Tuning a nanobody against a DUF1398 protein

The starting design is a 124-residue nanobody, modelled against a mostly helical patch of a DUF1398 domain-containing protein from Pseudomonadota.

Target: MDYRRGETTYYFANGSSIRHVFETDEALIAADFDAKLIQEAILAAQSGQVMYPLFKALTFQAGCIGYHVWISGKNVQYFGRLGESHTEKFPV

Starting nanobody: EVQLVESGGGLVRAGGSLRLSCAASLRGLNFRTYIMGWFRQDPGKEREFVAAIEWSIGITSYPDSVKGRFTISKDNARNAVYLQMNNLKPEDTAVYYCAVYGLDFRVRELIIYWGQGTQVTVSS

Structure prediction before any mutation:
């Protein structure tokens, strides 16, 4: 039984994808998905207050189990255990 | 109330080492977990991230400018973090601030608490 949770999938224009699974303790991911706290974590990363991998640690505190990067769509979709989502467009 | 006490700053020659310490009194926080770390600031500039550690499992992060030279560690019993700074360069001269931060679930914002800062000066 694999309790590692957390993944990122990149979706390219040609229909291919690349999936990265990253190691995490499921107990560190908050039960509730909170889109406002996801946005706060993104702002902290954009302002240089956090860097990878601590950015991912903050998203876990907001209930995020992974994200999808849509290259052609120029957005990132953060998602929770129940299919909740929050979408951020790429910075310009 | 949150209180952060830094120590270990001073004057050192290039190539030398210093160890900074930060002890925290962390009462009344609404974080699921938190990050403790160090930022530094030259006069007239914004604070720059230097090193941090996430408290629960010890995930660390460093910018390229200090990676391999600086090491952050924690002491769970004392709620303290340490920054070992090796091979110091004149450009590392700055006021170094301890910080504790995280997502506050009551007000739903990222909250940062800062120490008073300690001067690190690296001479040629």

Numbering runs sequentially along each chain, without an antibody scheme. All structures and outcomes here reflect a prediction model's view of the interface, and none was measured in a lab.

From CDR1, R32 touches target A30, T33 meets Q61, and I35 lies on L54 and L58. In CDR2, I57 reaches target L28, I59 covers P53 and L54, and S61 hydrogen-bonds to the Y52 backbone. Framework F39 and F49 rest on target Q49 and M51. In CDR3, Y101 and I112 meet the target's Q49-V50 loop, L103 sits against L37 and L58, R108 forms a salt bridge with D34, and L110 hydrogen-bonds through its backbone to E40.

Each round changes the nanobody and compares it with the reference, the best design so far.

Round 1 tries R32T + I59M, and computed binding goes down. The model no longer places the binder confidently. Threonine may be too short to reach target A30, or flexible methionine may cover P53 and L54 less snugly than isoleucine.

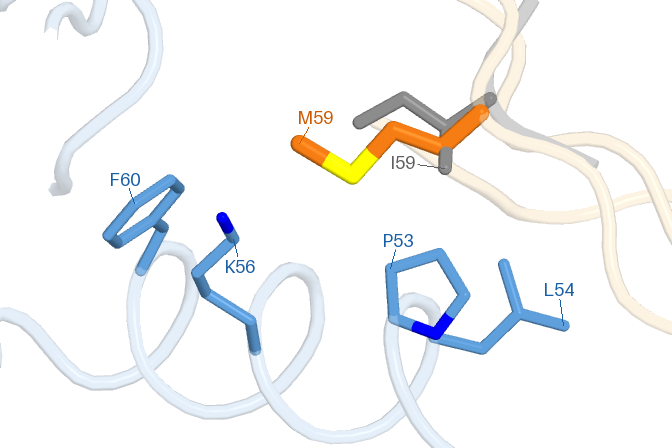
I59M near target P53, L54, K56 and F60, with the old side chain gray, the new one orange and target residues blue. Dashes in these pictures mark polar contacts in a single prediction; the description keeps to bonds found in a majority of the models.

In round 2, T33Y + I112Q, predicted affinity falls sharply and no reliable pose emerges. A large ring replaces the threonine beside target Q61, while a polar amide replaces the hydrocarbon against Q49. Either could be responsible.

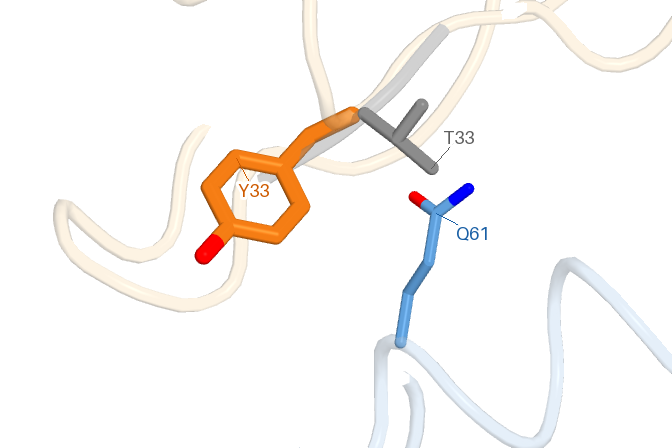
T33Y beside target Q61, with the variant laid onto the earlier pose.

Round 3, A52I + I112N, also ranks far lower, with the docking uncertain. Binder A52 only grazes target L54, which does not guarantee room for isoleucine. Both amides tried at 112 accompany large losses, hinting that this position prefers a nonpolar side chain.

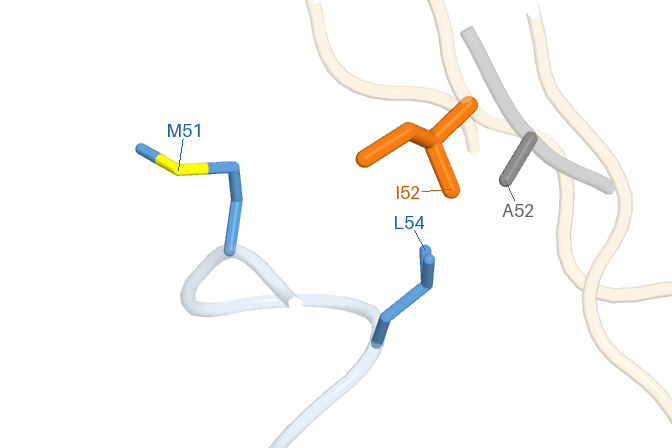
A52I near target M51 and L54.

With T33D + I59L in round 4, the modelled interaction gets much weaker and has no settled geometry. Aspartate brings a charge to the spot facing target Q61. Leucine keeps position 59 hydrophobic, but its different branching may fit P53 and L54 poorly.

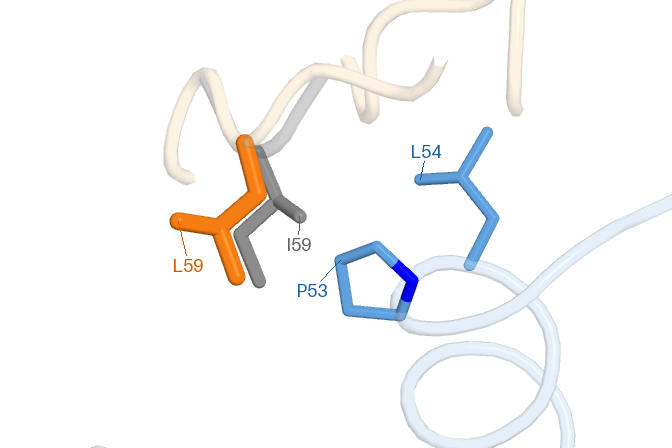
I59L by target P53 and L54, with the variant superposed on the earlier pose.

G102L + V107I, in round 5, is predicted to be deleterious. Binder G102 brushes target L58, whereas the leucine finds no consistent partner, and position 107 only skims K36 either way. Binder F49, A52 and Y101 gain contact with target L54, but I59 loses P53 and L54, and F39 loses Q49. The extra bulk seems to redistribute packing unhelpfully.

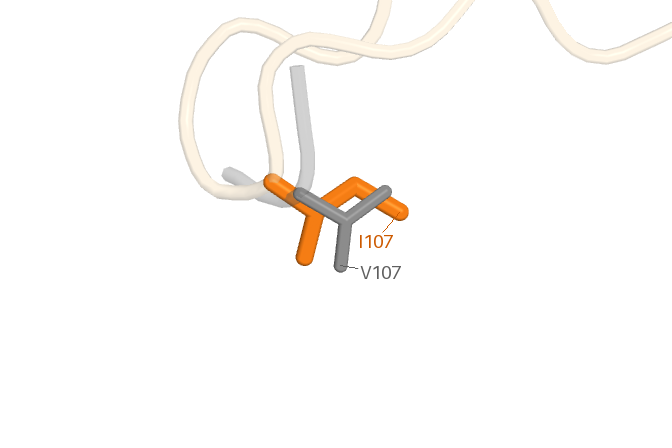
V107I, with no target residue near enough to draw.

Round 6 brings E109K + L110F, and predicted affinity rises. Binder F110 keeps the backbone hydrogen bond to target E40 and adds packing against E40, A44, Q49, V50 and L58, plausibly filling a hollow that leucine leaves open. Binder E109 had only marginal contacts, while lysine lies against E40, a more natural neighbor for a positive charge. The pair comes out ahead even though I35 loses target L58 and Y101 loses its hydrogen bond to the Q49 backbone. Both changes enter the reference.

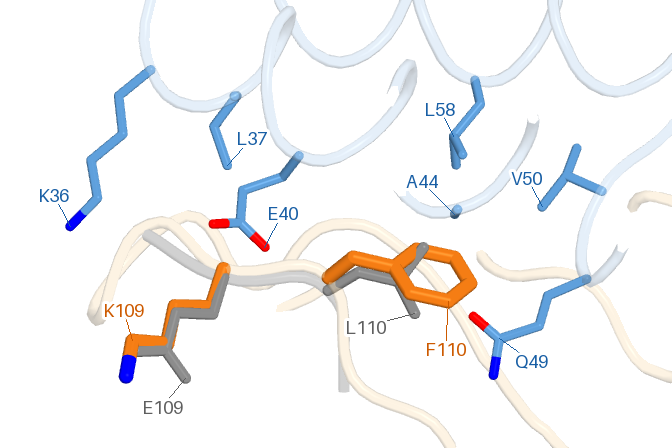
L110F and E109K among target K36, L37, E40, A44, Q49, V50 and L58.

For R32D + I35V in round 7, computed binding drops steeply. The nanobody docks differently: position 32 moves from target A30 to M51 and Y52, hydrogen-bonding to the Y52 backbone, and position 35 leaves L54 for H20. Reversing a charge and trimming a hydrophobic contact apparently undermine the original arrangement.

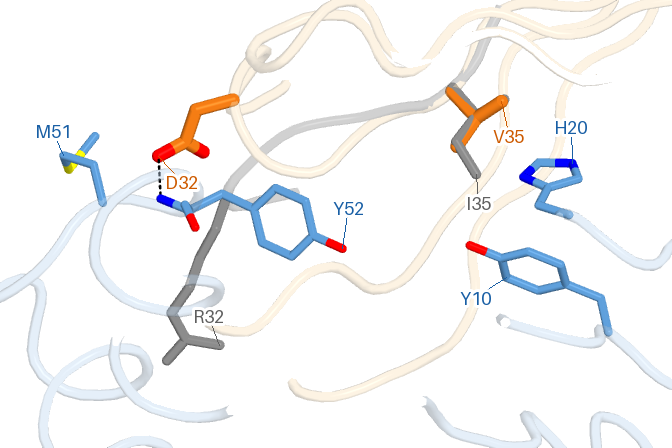
R32D and I35V near target Y10, H20, M51 and Y52, with the old binder laid onto the new pose.

Round 8 tests L103F + D104L, which ranks far lower and yields no trustworthy pose. In the reference, binder L103 nestles among target L37, A41, L58 and Q61, where a rigid ring may fit badly. D104 hardly reaches L37, so leucine there may just expose a greasy side chain.

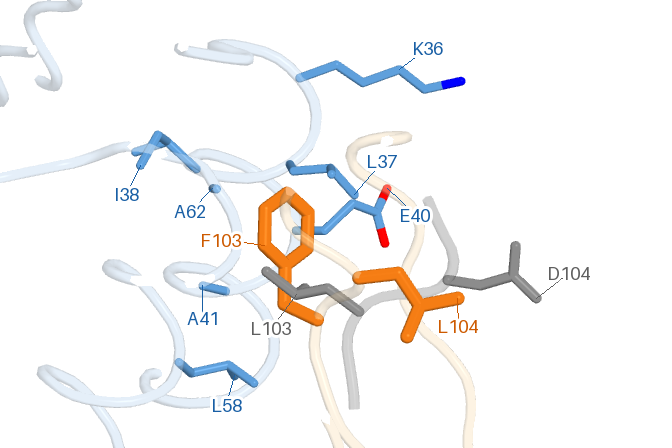
L103F and D104L near target L37, A41 and L58, with the variant placed on the earlier pose.

I35R + L103R, in round 9, is predicted to be strongly deleterious, and the model cannot settle on a complex. Both original side chains lie against target leucines, 35 on L54 and 103 on L37 and L58. Burying charged groups there would probably be costly.

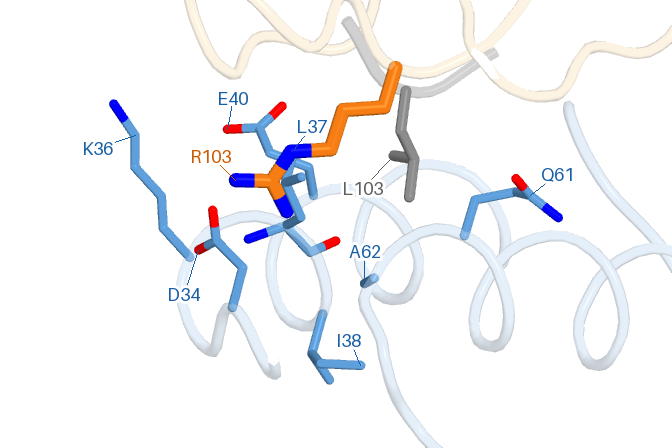
L103R near target D34, L37, E40 and Q61, with the variant overlaid on the earlier pose.

In round 10, T33G + Y34P, the modelled interaction gets stronger. Where threonine leaned on target Q61, glycine makes a backbone hydrogen bond to it. Binder R32 now also meets Q61 and I35 regains L58, although L103 lets go of Q61. Neither tyrosine nor proline at 34 contacts the target consistently, so any effect there is probably on loop shape. This pair is carried into the reference.

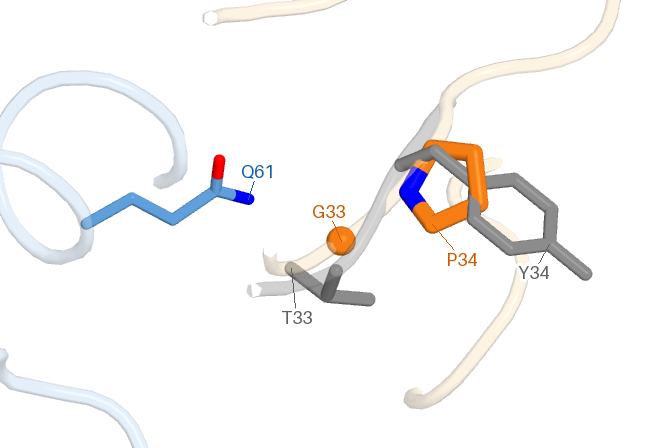
T33G and Y34P beside target Q61.

Round 11 makes G33N + L103F, and computed binding goes down. Asparagine preserves the backbone bond to target Q61. The ring at 103 keeps leucine's partners and adds Q61, and binder F105 picks up L37. However, R32 loses target Q61, R108 loses L37 and K109 loses E40, suggesting that the added bulk displaces its neighbors.

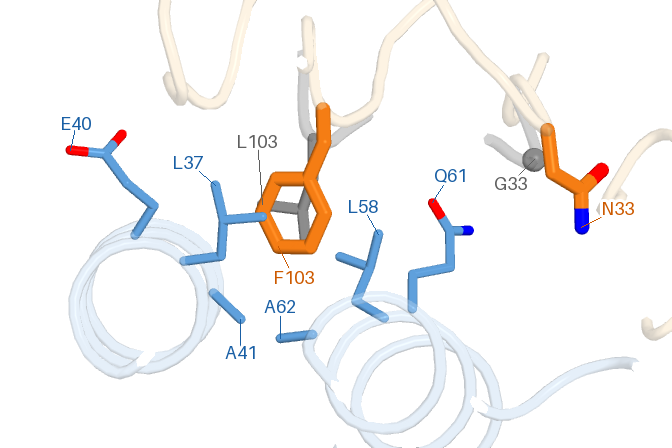
L103F and G33N near target L37, A41, L58 and Q61.

G33L + I57V, in round 12, is predicted to be neutral, so the reference stays. Leucine swaps the backbone hydrogen bond for packing on target Q61, and the shorter valine slips off L28. Unless the effects cancel, neither original contact is essential.

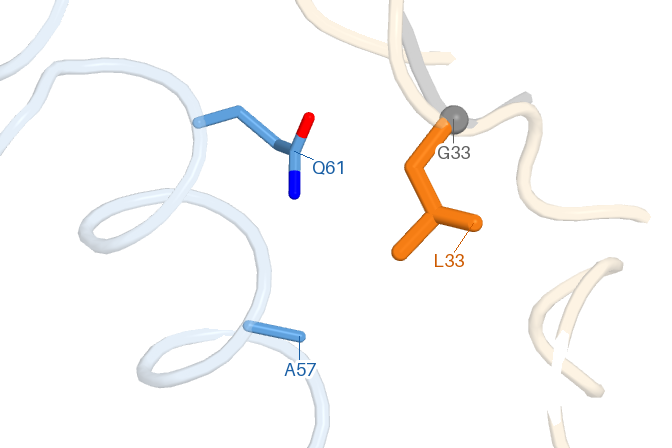
G33L near target A57 and Q61.

With G33H + L103W in round 13, predicted affinity plunges and the placement becomes unreliable. Tryptophan is probably too large for leucine's seat among target L37, A41 and L58. Histidine may also fit poorly beside Q61, though size alone cannot explain that, since leucine was tolerated at 33.

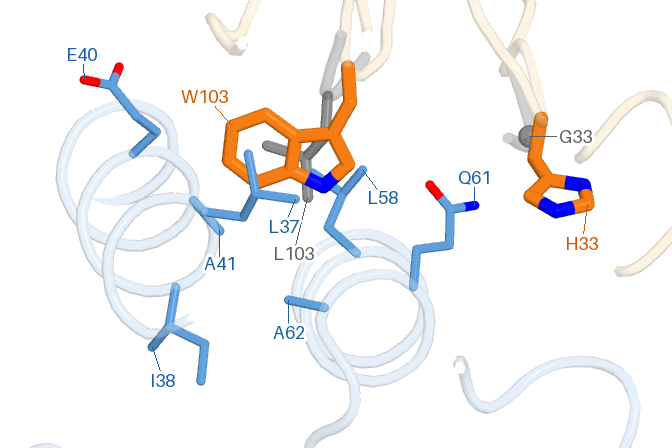
L103W and G33H near target L37, A41, L58 and Q61.

Round 14, I57D + Y101R, makes the modelled interaction much weaker, leaving no convincing pose. Charges replace the side chains lying on target L28 and V50. Since the L28 contact already looks dispensable, losing the tyrosine is the likelier problem, although aspartate could carry its own penalty.

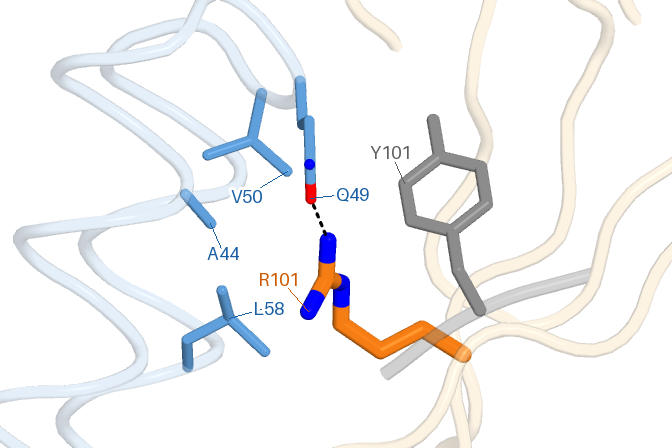
Y101R near target A44, Q49, V50 and L58.

After I57S + K109R in round 15, computed binding is about the same, and the reference is kept. Serine gives up target L28, as valine did. Arginine rests on E40 just as lysine does, so either long, positive side chain seems acceptable.

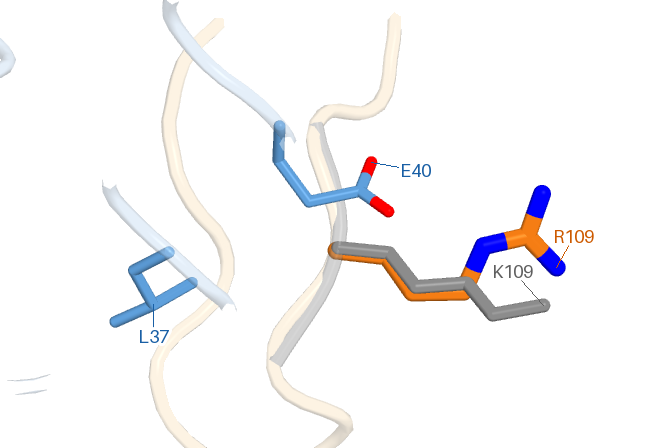
K109R beside target L37 and E40.

Round 16 pairs Y101K + L103Y and ranks far lower, without a dependable docking. Lysine takes the ring away from target V50, while tyrosine brings bulk and a hydroxyl to the nonpolar patch of L37, A41 and L58. Both look like poor matches.

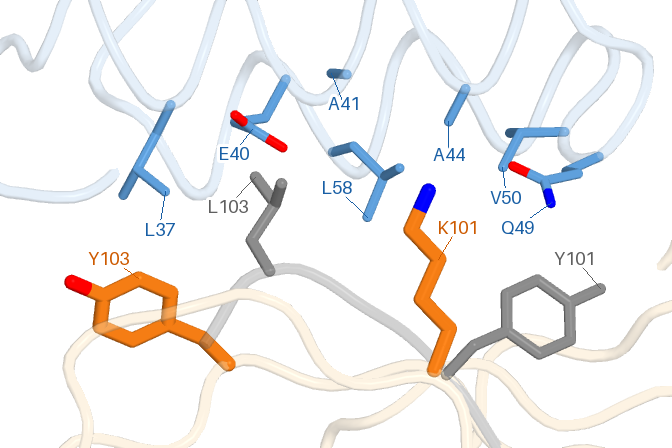
L103Y and Y101K near target L37, A41, V50 and L58, with the variant set onto the earlier pose.

In round 17, I35L + L103F, predicted affinity falls a long way. The pose shifts, and L35 holds target L54 but loses L58. F103 again adds Q61, while binder R32, R108 and K109 lose the same contacts as in round 11. That repeat points toward the phenylalanine, and the deeper drop suggests that branching at 35 matters too.

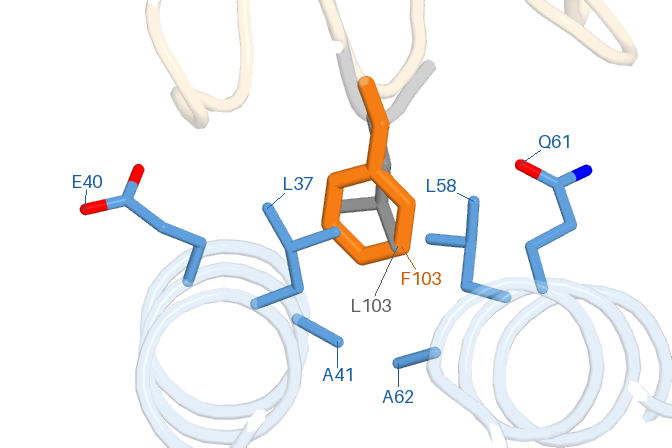
L103F among target L37, E40, A41, L58, Q61 and A62.

The best design is the round 10 reference, carrying T33G + Y34P + E109K + L110F. It ranks far higher than the start, and the model is moderately confident in its interface.

Final nanobody: EVQLVESGGGLVRAGGSLRLSCAASLRGLNFRGPIMGWFRQDPGKEREFVAAIEWSIGITSYPDSVKGRFTISKDNARNAVYLQMNNLKPEDTAVYYCAVYGLDFRVRKFIIYWGQGTQVTVSS

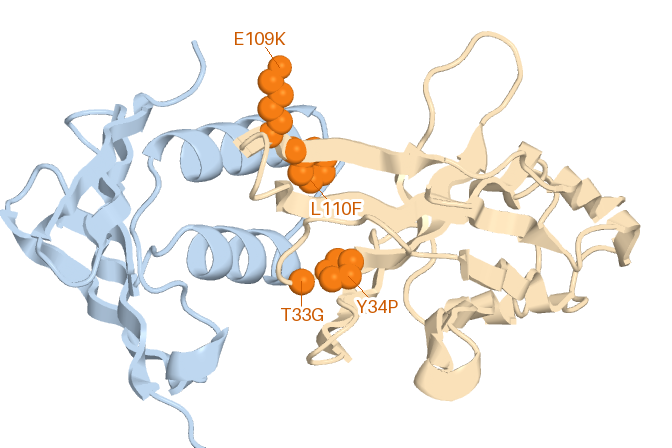
The final complex, with the target pale blue, the binder pale orange and side chains that differ from the start as orange spheres.

Every change came in a pair, so preferences at single positions are inferences. The predictions favor closely fitted hydrophobic side chains: phenylalanine at binder 110 against target A44, V50 and L58, leucine at 103 against L37, A41 and L58, isoleucines at 35 and 59 around L54, tyrosine at 101 on V50, and isoleucine at 112 on Q49. Around these, the best model has binder R108 paired with target D34, lysine at 109 beside E40 (arginine also serves), and the G33-P34 turn presenting its backbone to Q61. Position 57 tolerates valine or serine.

The predictions argue against rings at binder 33 or 103, charges at 35, 101 or 103, and amides at 112. Even conservative swaps of the isoleucines at 35 and 59 appear only in designs that rank lower.